The target is a bacterial protein annotated as a catalase, possibly a single domain of it. Its binding site is a mostly helical surface of leucines and aromatic side chains, with several lysines among them.

Target sequence: MSSKHLSYLKYVLRHKFYVAQACFREGLVIRGLIHDVSKFLPSEWFPYVEYFYGEKDKPNLTRKRFDFAWLLHQKRNDHHWQWWVLSKDEGGRRVLPMSDAARKEMVADWFGASRAQGHGGLYGPNGVKAWYKSHRKKMLLHDETRKWVERRLGLRD

Starting design, a 94-residue minibinder: DDDDDDDDDSEVVLLLKLSRALFKAQEILPGDDNIGTAFIEFIDIVDDTDDNDLSKVISKLLSLLVEFIKKIAKRNPDKARKIVRVVISIFSDD

Folding the sequences together gives this model.
């Protein structure tokens, strides 16, 4: 029982450490230190632990709880592009430009995850660049944010 | 007892509160010589506690948090009071 929590804790601390290093390189000291602290709230922690380390006997329930925790995580953390997508009451969406600090932390998060090798899709010889290229059409990024990200990753002049 | 999961959850909630307290304390001190030190010590505690003893991790984290606050109180009492208010807020939160 306690080993799944300690296993997840070890993973989360490793991930946070690598993201903190990437944030420090961008000049983001505070964001680097507190990156993903919301994962230590019960509303995110327990669904995540069960999803990654729990028994697989109730996969639909586990996925439902994980989806809600992931939604909370997106709403609490502006370094995820989903935080910047406005859903309108009359229908449709408006994608807003990420702030400079938020987009830097987003890319730092991708680099940190690539080093941790913990979240599938951030592996391989080119790491973040290859992962971004295969996923970019699924990301709702404002044009200003997308141009900045692609320059940062060496995909655009 | 009737449900071991409840006892484990209580210790996990305490671990989560101590973890948040530690990271929030670091947020208050971004220019301190100790930036990142408590983070590294936290990783070391988890790595050194290989028997998966949650109670030992909690005890060591509590000690780490207390020593961190004591160090800050010696040189910056105002920031130490700020950290203590954050800690109280976290432990008051359900």
């Amino acid at each position: 029982m306690s080993s799944k929590h300690l296993s997840y804790l070890k993973y989360v601390l490793r991930h946070k450490f690598y993201v903190a290093q990437a944030c420090f390189r961008e000049g983001l000291v505070i964001r680097g230190l507190i990156h993903d602290v919301s994962k230590f709230l019960p509303s995110e922690w327990f669904p995540y632990v069960e999803y990654f380390y729990g028994e697989k006997d109730k996969p639909n329930l586990t996925r439902k709880r994980f989806d809600f925790a992931w939604l909370l995580h997106q709403k609490r953390n502006d370094h995820h592009w989903q935080w910047w997508v406005l859903s309108k009451d009359e229908g449709g969406r408006r994608v807003l430009p990420m702030s400079d600090a938020a987009r830097k932390e987003m890319v730092a998060d991708w680099f940190g995850a690539s080093r941790a090798q913990g979240h599938g899709g951030l592996y391989g010889p080119n790491g973040v660049k290859a992962w971004y290229k295969s996923h970019r059409k699924k990301m709702l990024l404002h044009d200003e944010t997308r141009k900045w990200v692609e320059r940062r990753l060496g995909l655009r002049d | 007892d009737d449900d071991d999961d409840d006892d484990d959850d209580s210790e996990v909630v305490l671990l989560l509160k101590l973890s948040r307290a530690l990271f929030k304390a670091q947020e208050i001190l971004p220019g301190d010589d100790n930036i990142g030190t408590a983070f590294i010590e936290f990783i070391d505690i988890v790595d050194d506690t290989d028997d998966n003893d949650l109670s030992k991790v909690i005890s060591k984290l509590l000690s780490l948090l207390v020593e961190f606050i004591k160090k800050i109180a010696k040189r910056n009492p105002d920031k130490a009071r700020k950290i203590v208010r954050v800690v109280i807020s976290i432990f008051s939160d359900d």

All structures and effects described here come from computational models, and none has been checked at the bench.

The binder's first helix lays L16 against target F40, P42 and W45, and F23 against target L13, K16, V37 and F40. Its second helix covers target L9, L13 and F17. Each variant is compared with the baseline, the best design so far.

L16Y+R20K is predicted to weaken binding greatly. In the starting design, binder L16 sits among aromatic rings while R20 hydrogen-bonds to the backbone of target F40. The variant cannot be placed reliably on the target. Tyrosine may crowd the leucine's space, or the shorter lysine may miss the hydrogen bond.

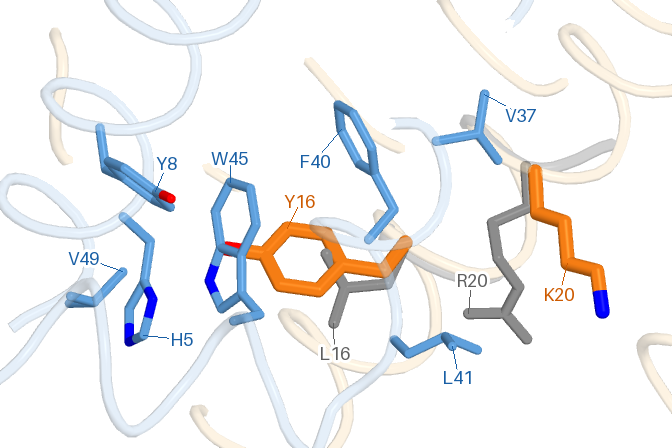
L16Y+R20K is laid onto the earlier pose near target F40, L41 and W45, with old side chains gray, new ones orange and target residues blue. Only one of the repeated predictions is pictured each time, with dashes for its possible hydrogen bonds; the description keeps to bonds found in a majority of the models.

E27A+G36K is computed to be favorable and becomes the baseline. Binder E27 lay against target I34, whereas the alanine meets L33, and binder K36 makes no lasting contact. Nearby, the binder picks up target V29, F24 and A20, although its I43 and V46 lose F17 and L13, respectively. Removing a charge from a hydrophobic patch may explain the gain, but neither substitution is tested alone.

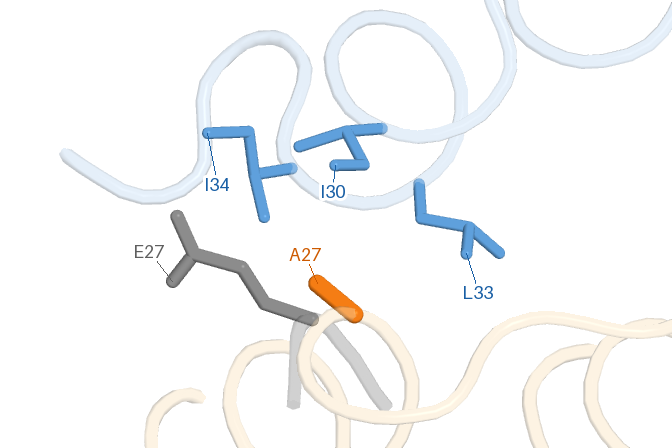
E27A is shown with target I30, L33 and I34.

F23L+Q26E is predicted to destabilize the complex. Leucine keeps the phenylalanine's contacts with target K16, V37 and F40 but no longer reaches L13. Binder E26 rests more fully on target L33 than the glutamine did, apparently without making up the difference.

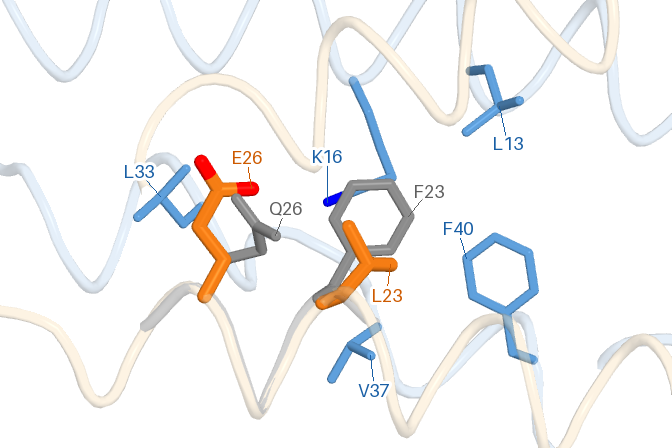
F23L+Q26E is shown with target L13, K16, L33, V37 and F40.

For S19Y+F39V, the prediction is severe damage. In the baseline, the small binder S19 lies against target F40, and binder F39 spans target K16, F17 and A20. No dependable complex emerges, perhaps because the pair adds bulk where space is tight and removes it where a broad ring fits.

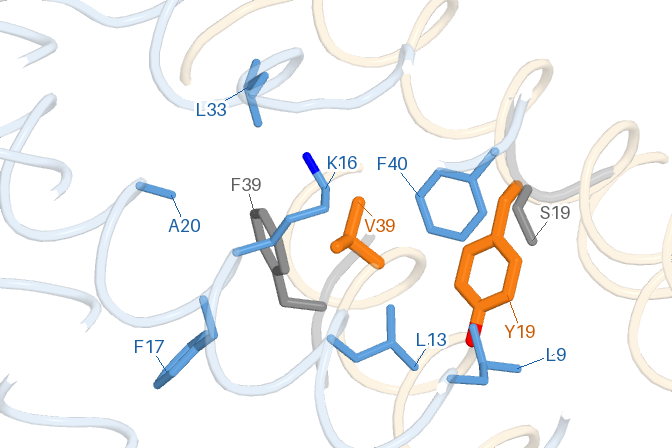
S19Y+F39V is laid onto the earlier pose near target K16, F17, A20 and F40.

V12R+F42I+N52R is computed to be strongly unfavorable. Binder V12 normally contacts target H5 and F46, F42 covers target L9 and L13, and N52 only grazes the target's N-terminal end. The new binding mode is uncertain, though a long, charged arginine in place of valine and the loss of a ring could both disturb nonpolar packing.

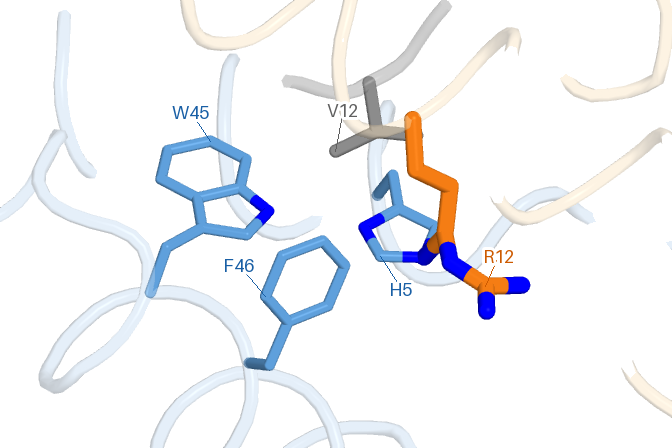
V12R is shown with target H5, W45 and F46.

L16Y+P30F+D51E is predicted to be very harmful. Besides putting tyrosine at binder position 16 again, it replaces a loop proline touching target V29 and lengthens the aspartate that forms a salt bridge with target K10. The model finds no convincing placement. That both tyrosine variants behave this way casts suspicion on L16Y without isolating it.

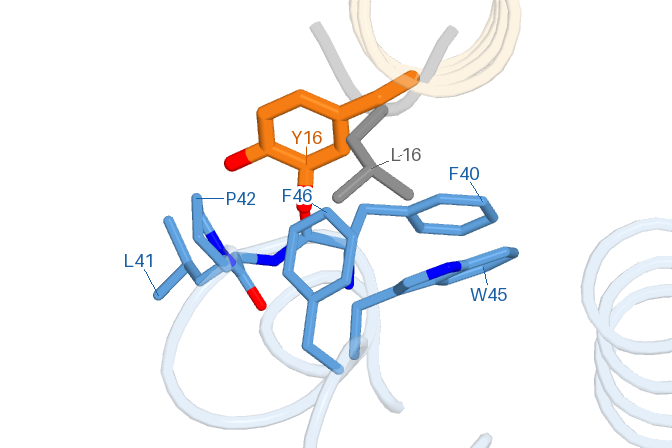
L16Y is shown with target F40, P42 and W45.

With L15K+I43E+D51S, predicted binding weakens sharply. Binder L15 and I43 contact target L9 and L13, respectively, so charges now replace side chains that faced leucines. Serine also cannot keep the salt bridge to target K10. Any of these could matter, but the variant's pose is too uncertain to tell.

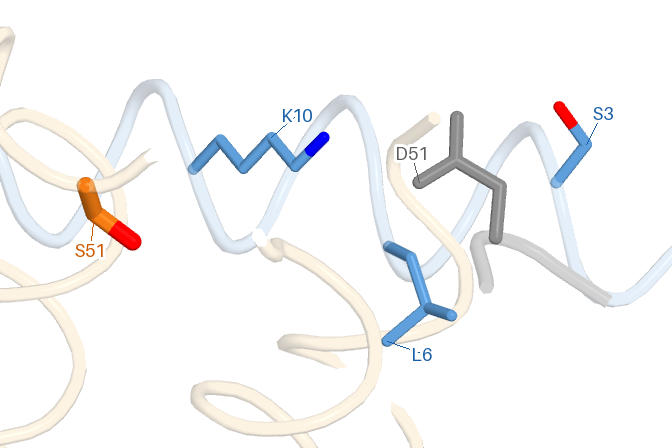
D51S is laid onto the earlier pose near target S3, L6 and K10.

V12T+N52D is predicted to be harmless but brings no clear gain, so the baseline stays. Threonine has nearly the shape of valine and retains target H5 and F46. Binder D52, like the asparagine before it, only brushes target S2, S3 and L6.

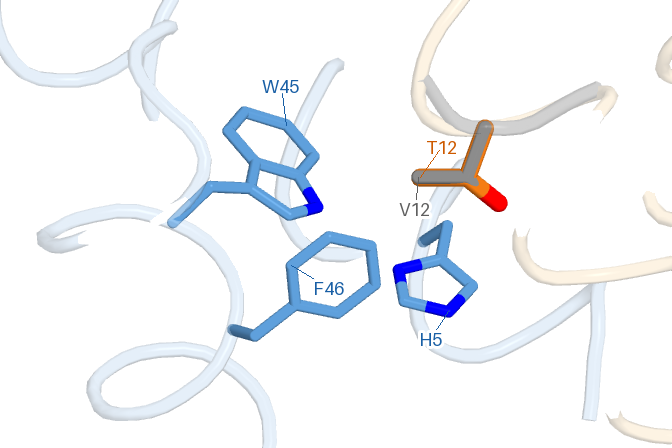
V12T is shown with target H5, W45 and F46.

V13A+F42L+V57E is predicted to destabilize the complex greatly. Alanine falls short of target F46, leucine keeps target L13 but loses L9, and glutamate brings a charge near target L6 and L9. Binder L16 also loses target P42, and binder R20 its backbone hydrogen bond, suggesting that the interface loosens beyond the substituted positions.

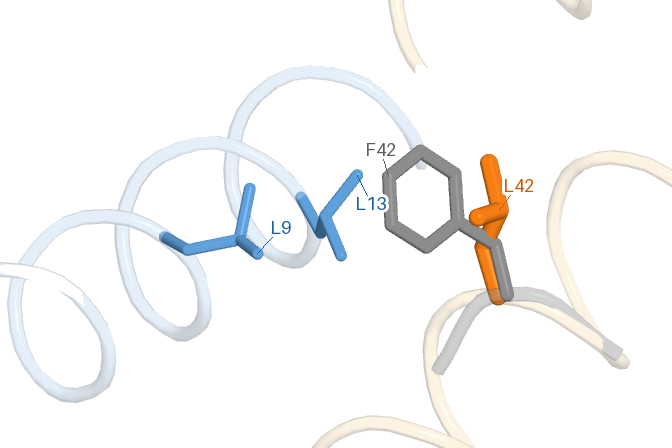
F42L is shown with target L9 and L13.

F23I+D47E is computed to be unfavorable. Like leucine, isoleucine at binder position 23 misses target L13, and binder F42 also slips off target L9. Where D47 only skimmed target K10, E47 forms a salt bridge with target R14, and some hydrophobic contacts appear elsewhere. These additions do not seem to repay the losses.

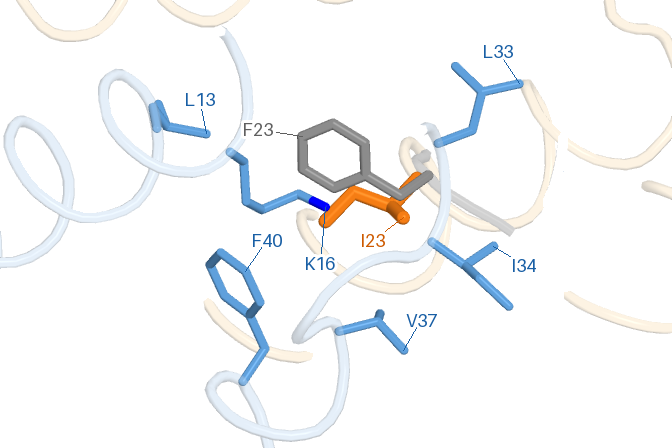
F23I is shown with target L13, K16, V37 and F40.

V12P+S19A is predicted to weaken binding. Proline still meets target H5 and F46, and alanine still meets target F40, so the contacts do not explain the result. One possibility is that proline, which lacks a backbone amide hydrogen, strains the binder's first helix.

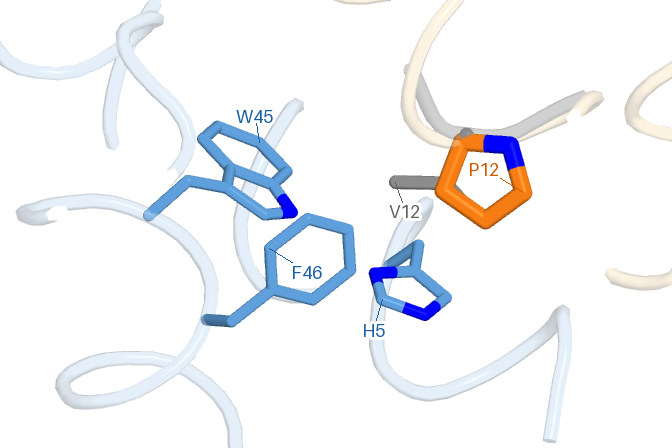
V12P is shown with target H5, W45 and F46.

The combination D8E+F42W+V57I is predicted to be harmful. Glutamate keeps target M1 and adds a hydrogen bond to the backbone of S2, while isoleucine settles onto target L6. Tryptophan, however, loses target L9, and the neighboring binder I43 loses target L13. Both a smaller and a larger replacement for F42 now miss L9, so shape may matter more than size.

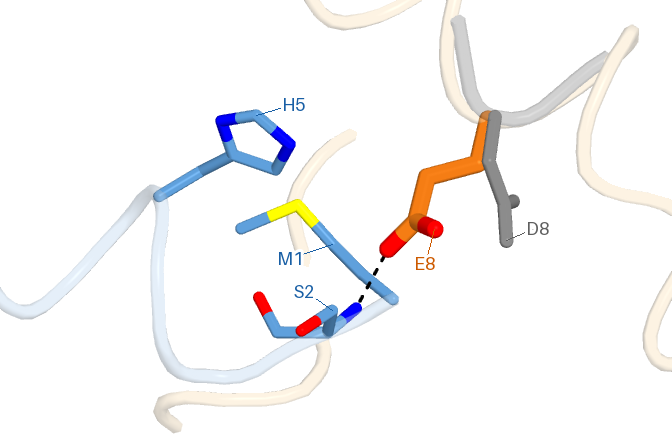
D8E is shown with target M1, S2 and H5.

D8I+L16V+F39T is computed to be highly unfavorable. Isoleucine makes only glancing contact with target M1, valine gives up target P42, and threonine retains target F17 but not K16 or A20. Despite some new contacts elsewhere, shrinking binder positions 16 and 39 plausibly leaves the interface underfilled.

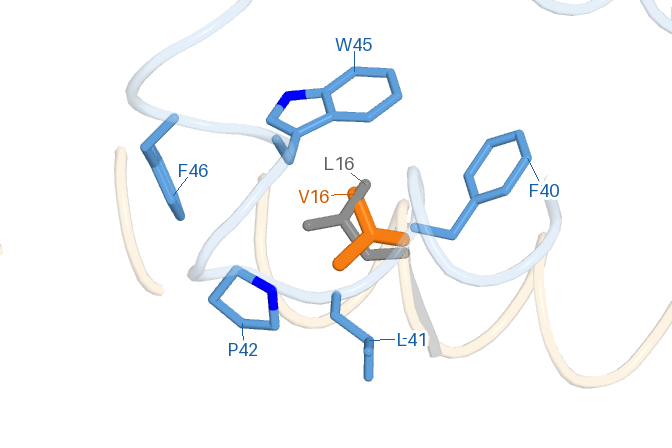
L16V is shown with target F40, P42 and W45.

L16F+A27G is predicted to be severely damaging. The baseline has L16 against target F40, P42 and W45, and A27 against target L33, but the variant has no trustworthy pose. Phenylalanine may fit the leucine's niche poorly, and glycine both removes a methyl group and tends to loosen helices.

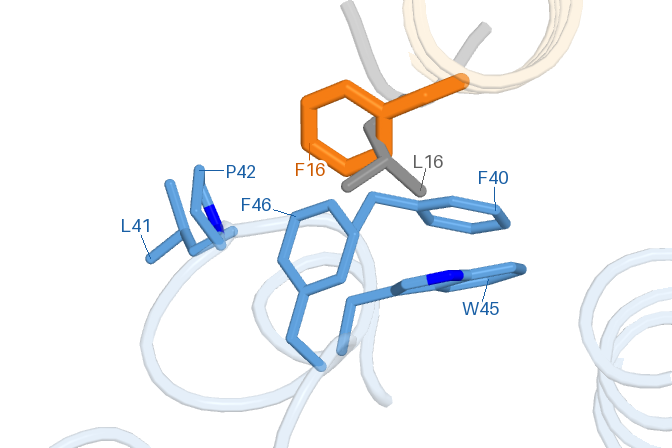
L16F is shown with target F40, P42, W45 and F46.

Predicted binding is far weaker with L16F+F23L+D47M. Binder F16 keeps the leucine's partners and adds target F46, while M47 lies along target K10, L13 and R14. Yet binder L23 again misses target L13, and binder V13, R20 and A27 lose target F46, V37 and L33, respectively. The larger residue at position 16 may be displacing the first helix.

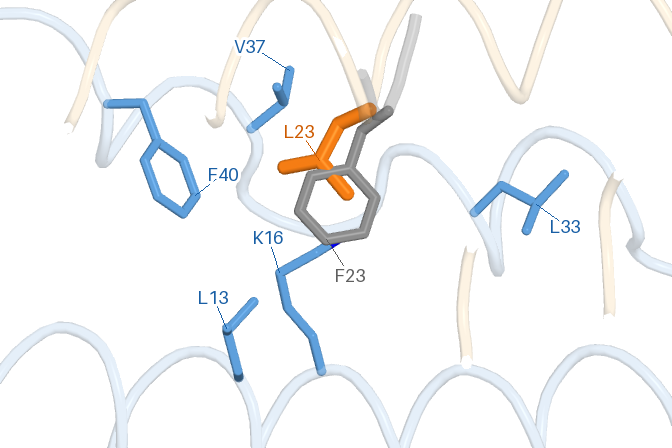
F23L is shown with target L13, K16, V37 and F40.

Q26L+A38L+D51N is predicted to strengthen binding and becomes the baseline. Binder L26 rests on target L33, which the glutamine only grazed. Binder I35 and F39 join it there, although A27 lets go and F39 loses target A20. Binder N51 trades the salt bridge for hydrogen bonds to target S7 and K10, while L38 has no persistent target contact. Better burial of L33, the hydrogen bonds or an effect within the binder could each contribute.

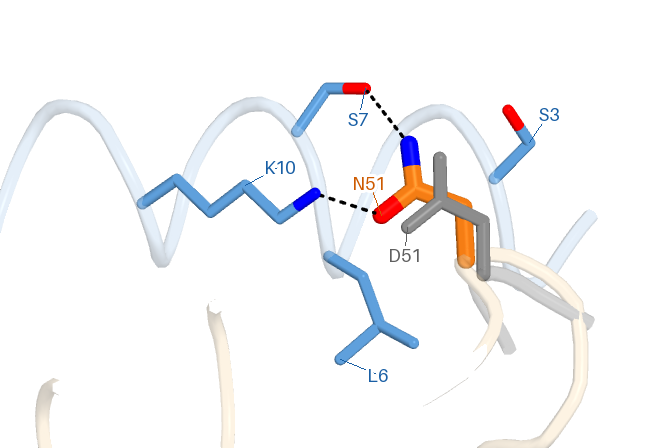
D51N is shown with target S3, L6, S7 and K10.

F23N+S92K is computed to be unfavorable. Asparagine hydrogen-bonds to target K16 and keeps V37, but abandons L13 and F40, and binder F39 loses target L33. Binder position 92 has no stable contact before or after, so the missing ring is the likelier cause.

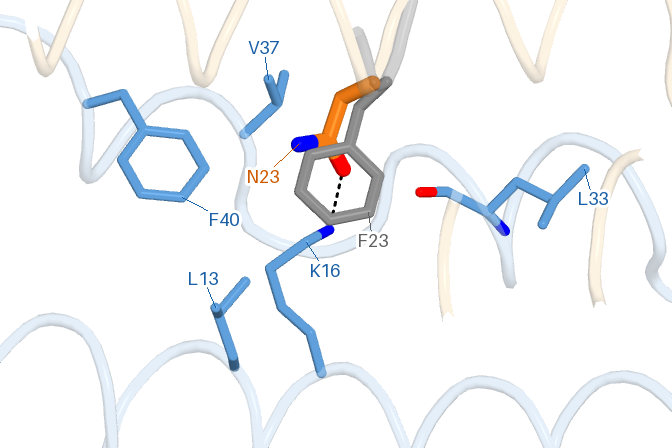
F23N is shown with target L13, K16, L33, V37 and F40.

V13I+F23N is predicted to destabilize the complex. Isoleucine preserves the valine's contact with target F46, while asparagine makes the same trade as before. Binder R20 also loses target V37, and binder N52 its backbone hydrogen bond to target S2. A similar result with a different companion substitution suggests that a hydrogen bond cannot replace the packing of F23.

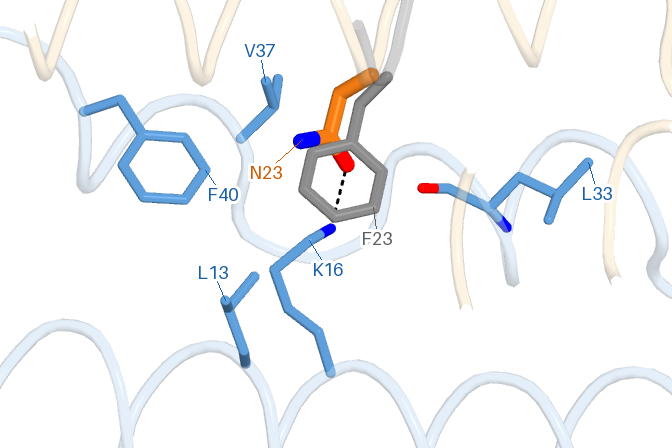
F23N is shown among target L13, K16, V37 and F40.

The best design overall carries Q26L+E27A+G36K+A38L+D51N. It is predicted to bind far better than the starting design, with a confidently modelled interface.

Final sequence: DDDDDDDDDSEVVLLLKLSRALFKALAILPGDDNIKTLFIEFIDIVDDTDNNDLSKVISKLLSLLVEFIKKIAKRNPDKARKIVRVVISIFSDD

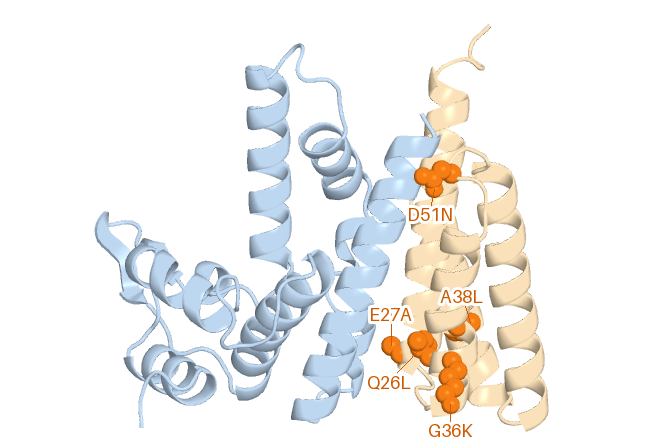
The whole final complex is shown with the target pale blue, the binder pale orange and the side chains that differ from the start as orange spheres.

The predictions favor a binder that covers this target's hydrophobic surface with closely fitting side chains. Because substitutions come in groups, the preference at each position is an inference. The core appears to need leucine at binder position 16 against target F40, P42 and W45, and phenylalanine at 23 to reach from target L13 to F40. Phenylalanines are also favored at binder position 39, over target K16 and F17, and at 42, over target L9 and L13.

Around that core, the predictions favor valine or threonine at binder position 12, aliphatic residues at 13, 15 and 43, a small serine at 19, and arginine at 20 for the backbone of target F40. The improved designs present nonpolar residues at binder positions 26 and 27, near target L33, with asparagine at 51 facing target S7 and K10 in the best of them. The models disfavor resizing the core side chains, placing charges against the target's leucines, and putting proline or glycine in the first helix. In these variants, an extra salt bridge or hydrogen bond never makes up for lost core packing.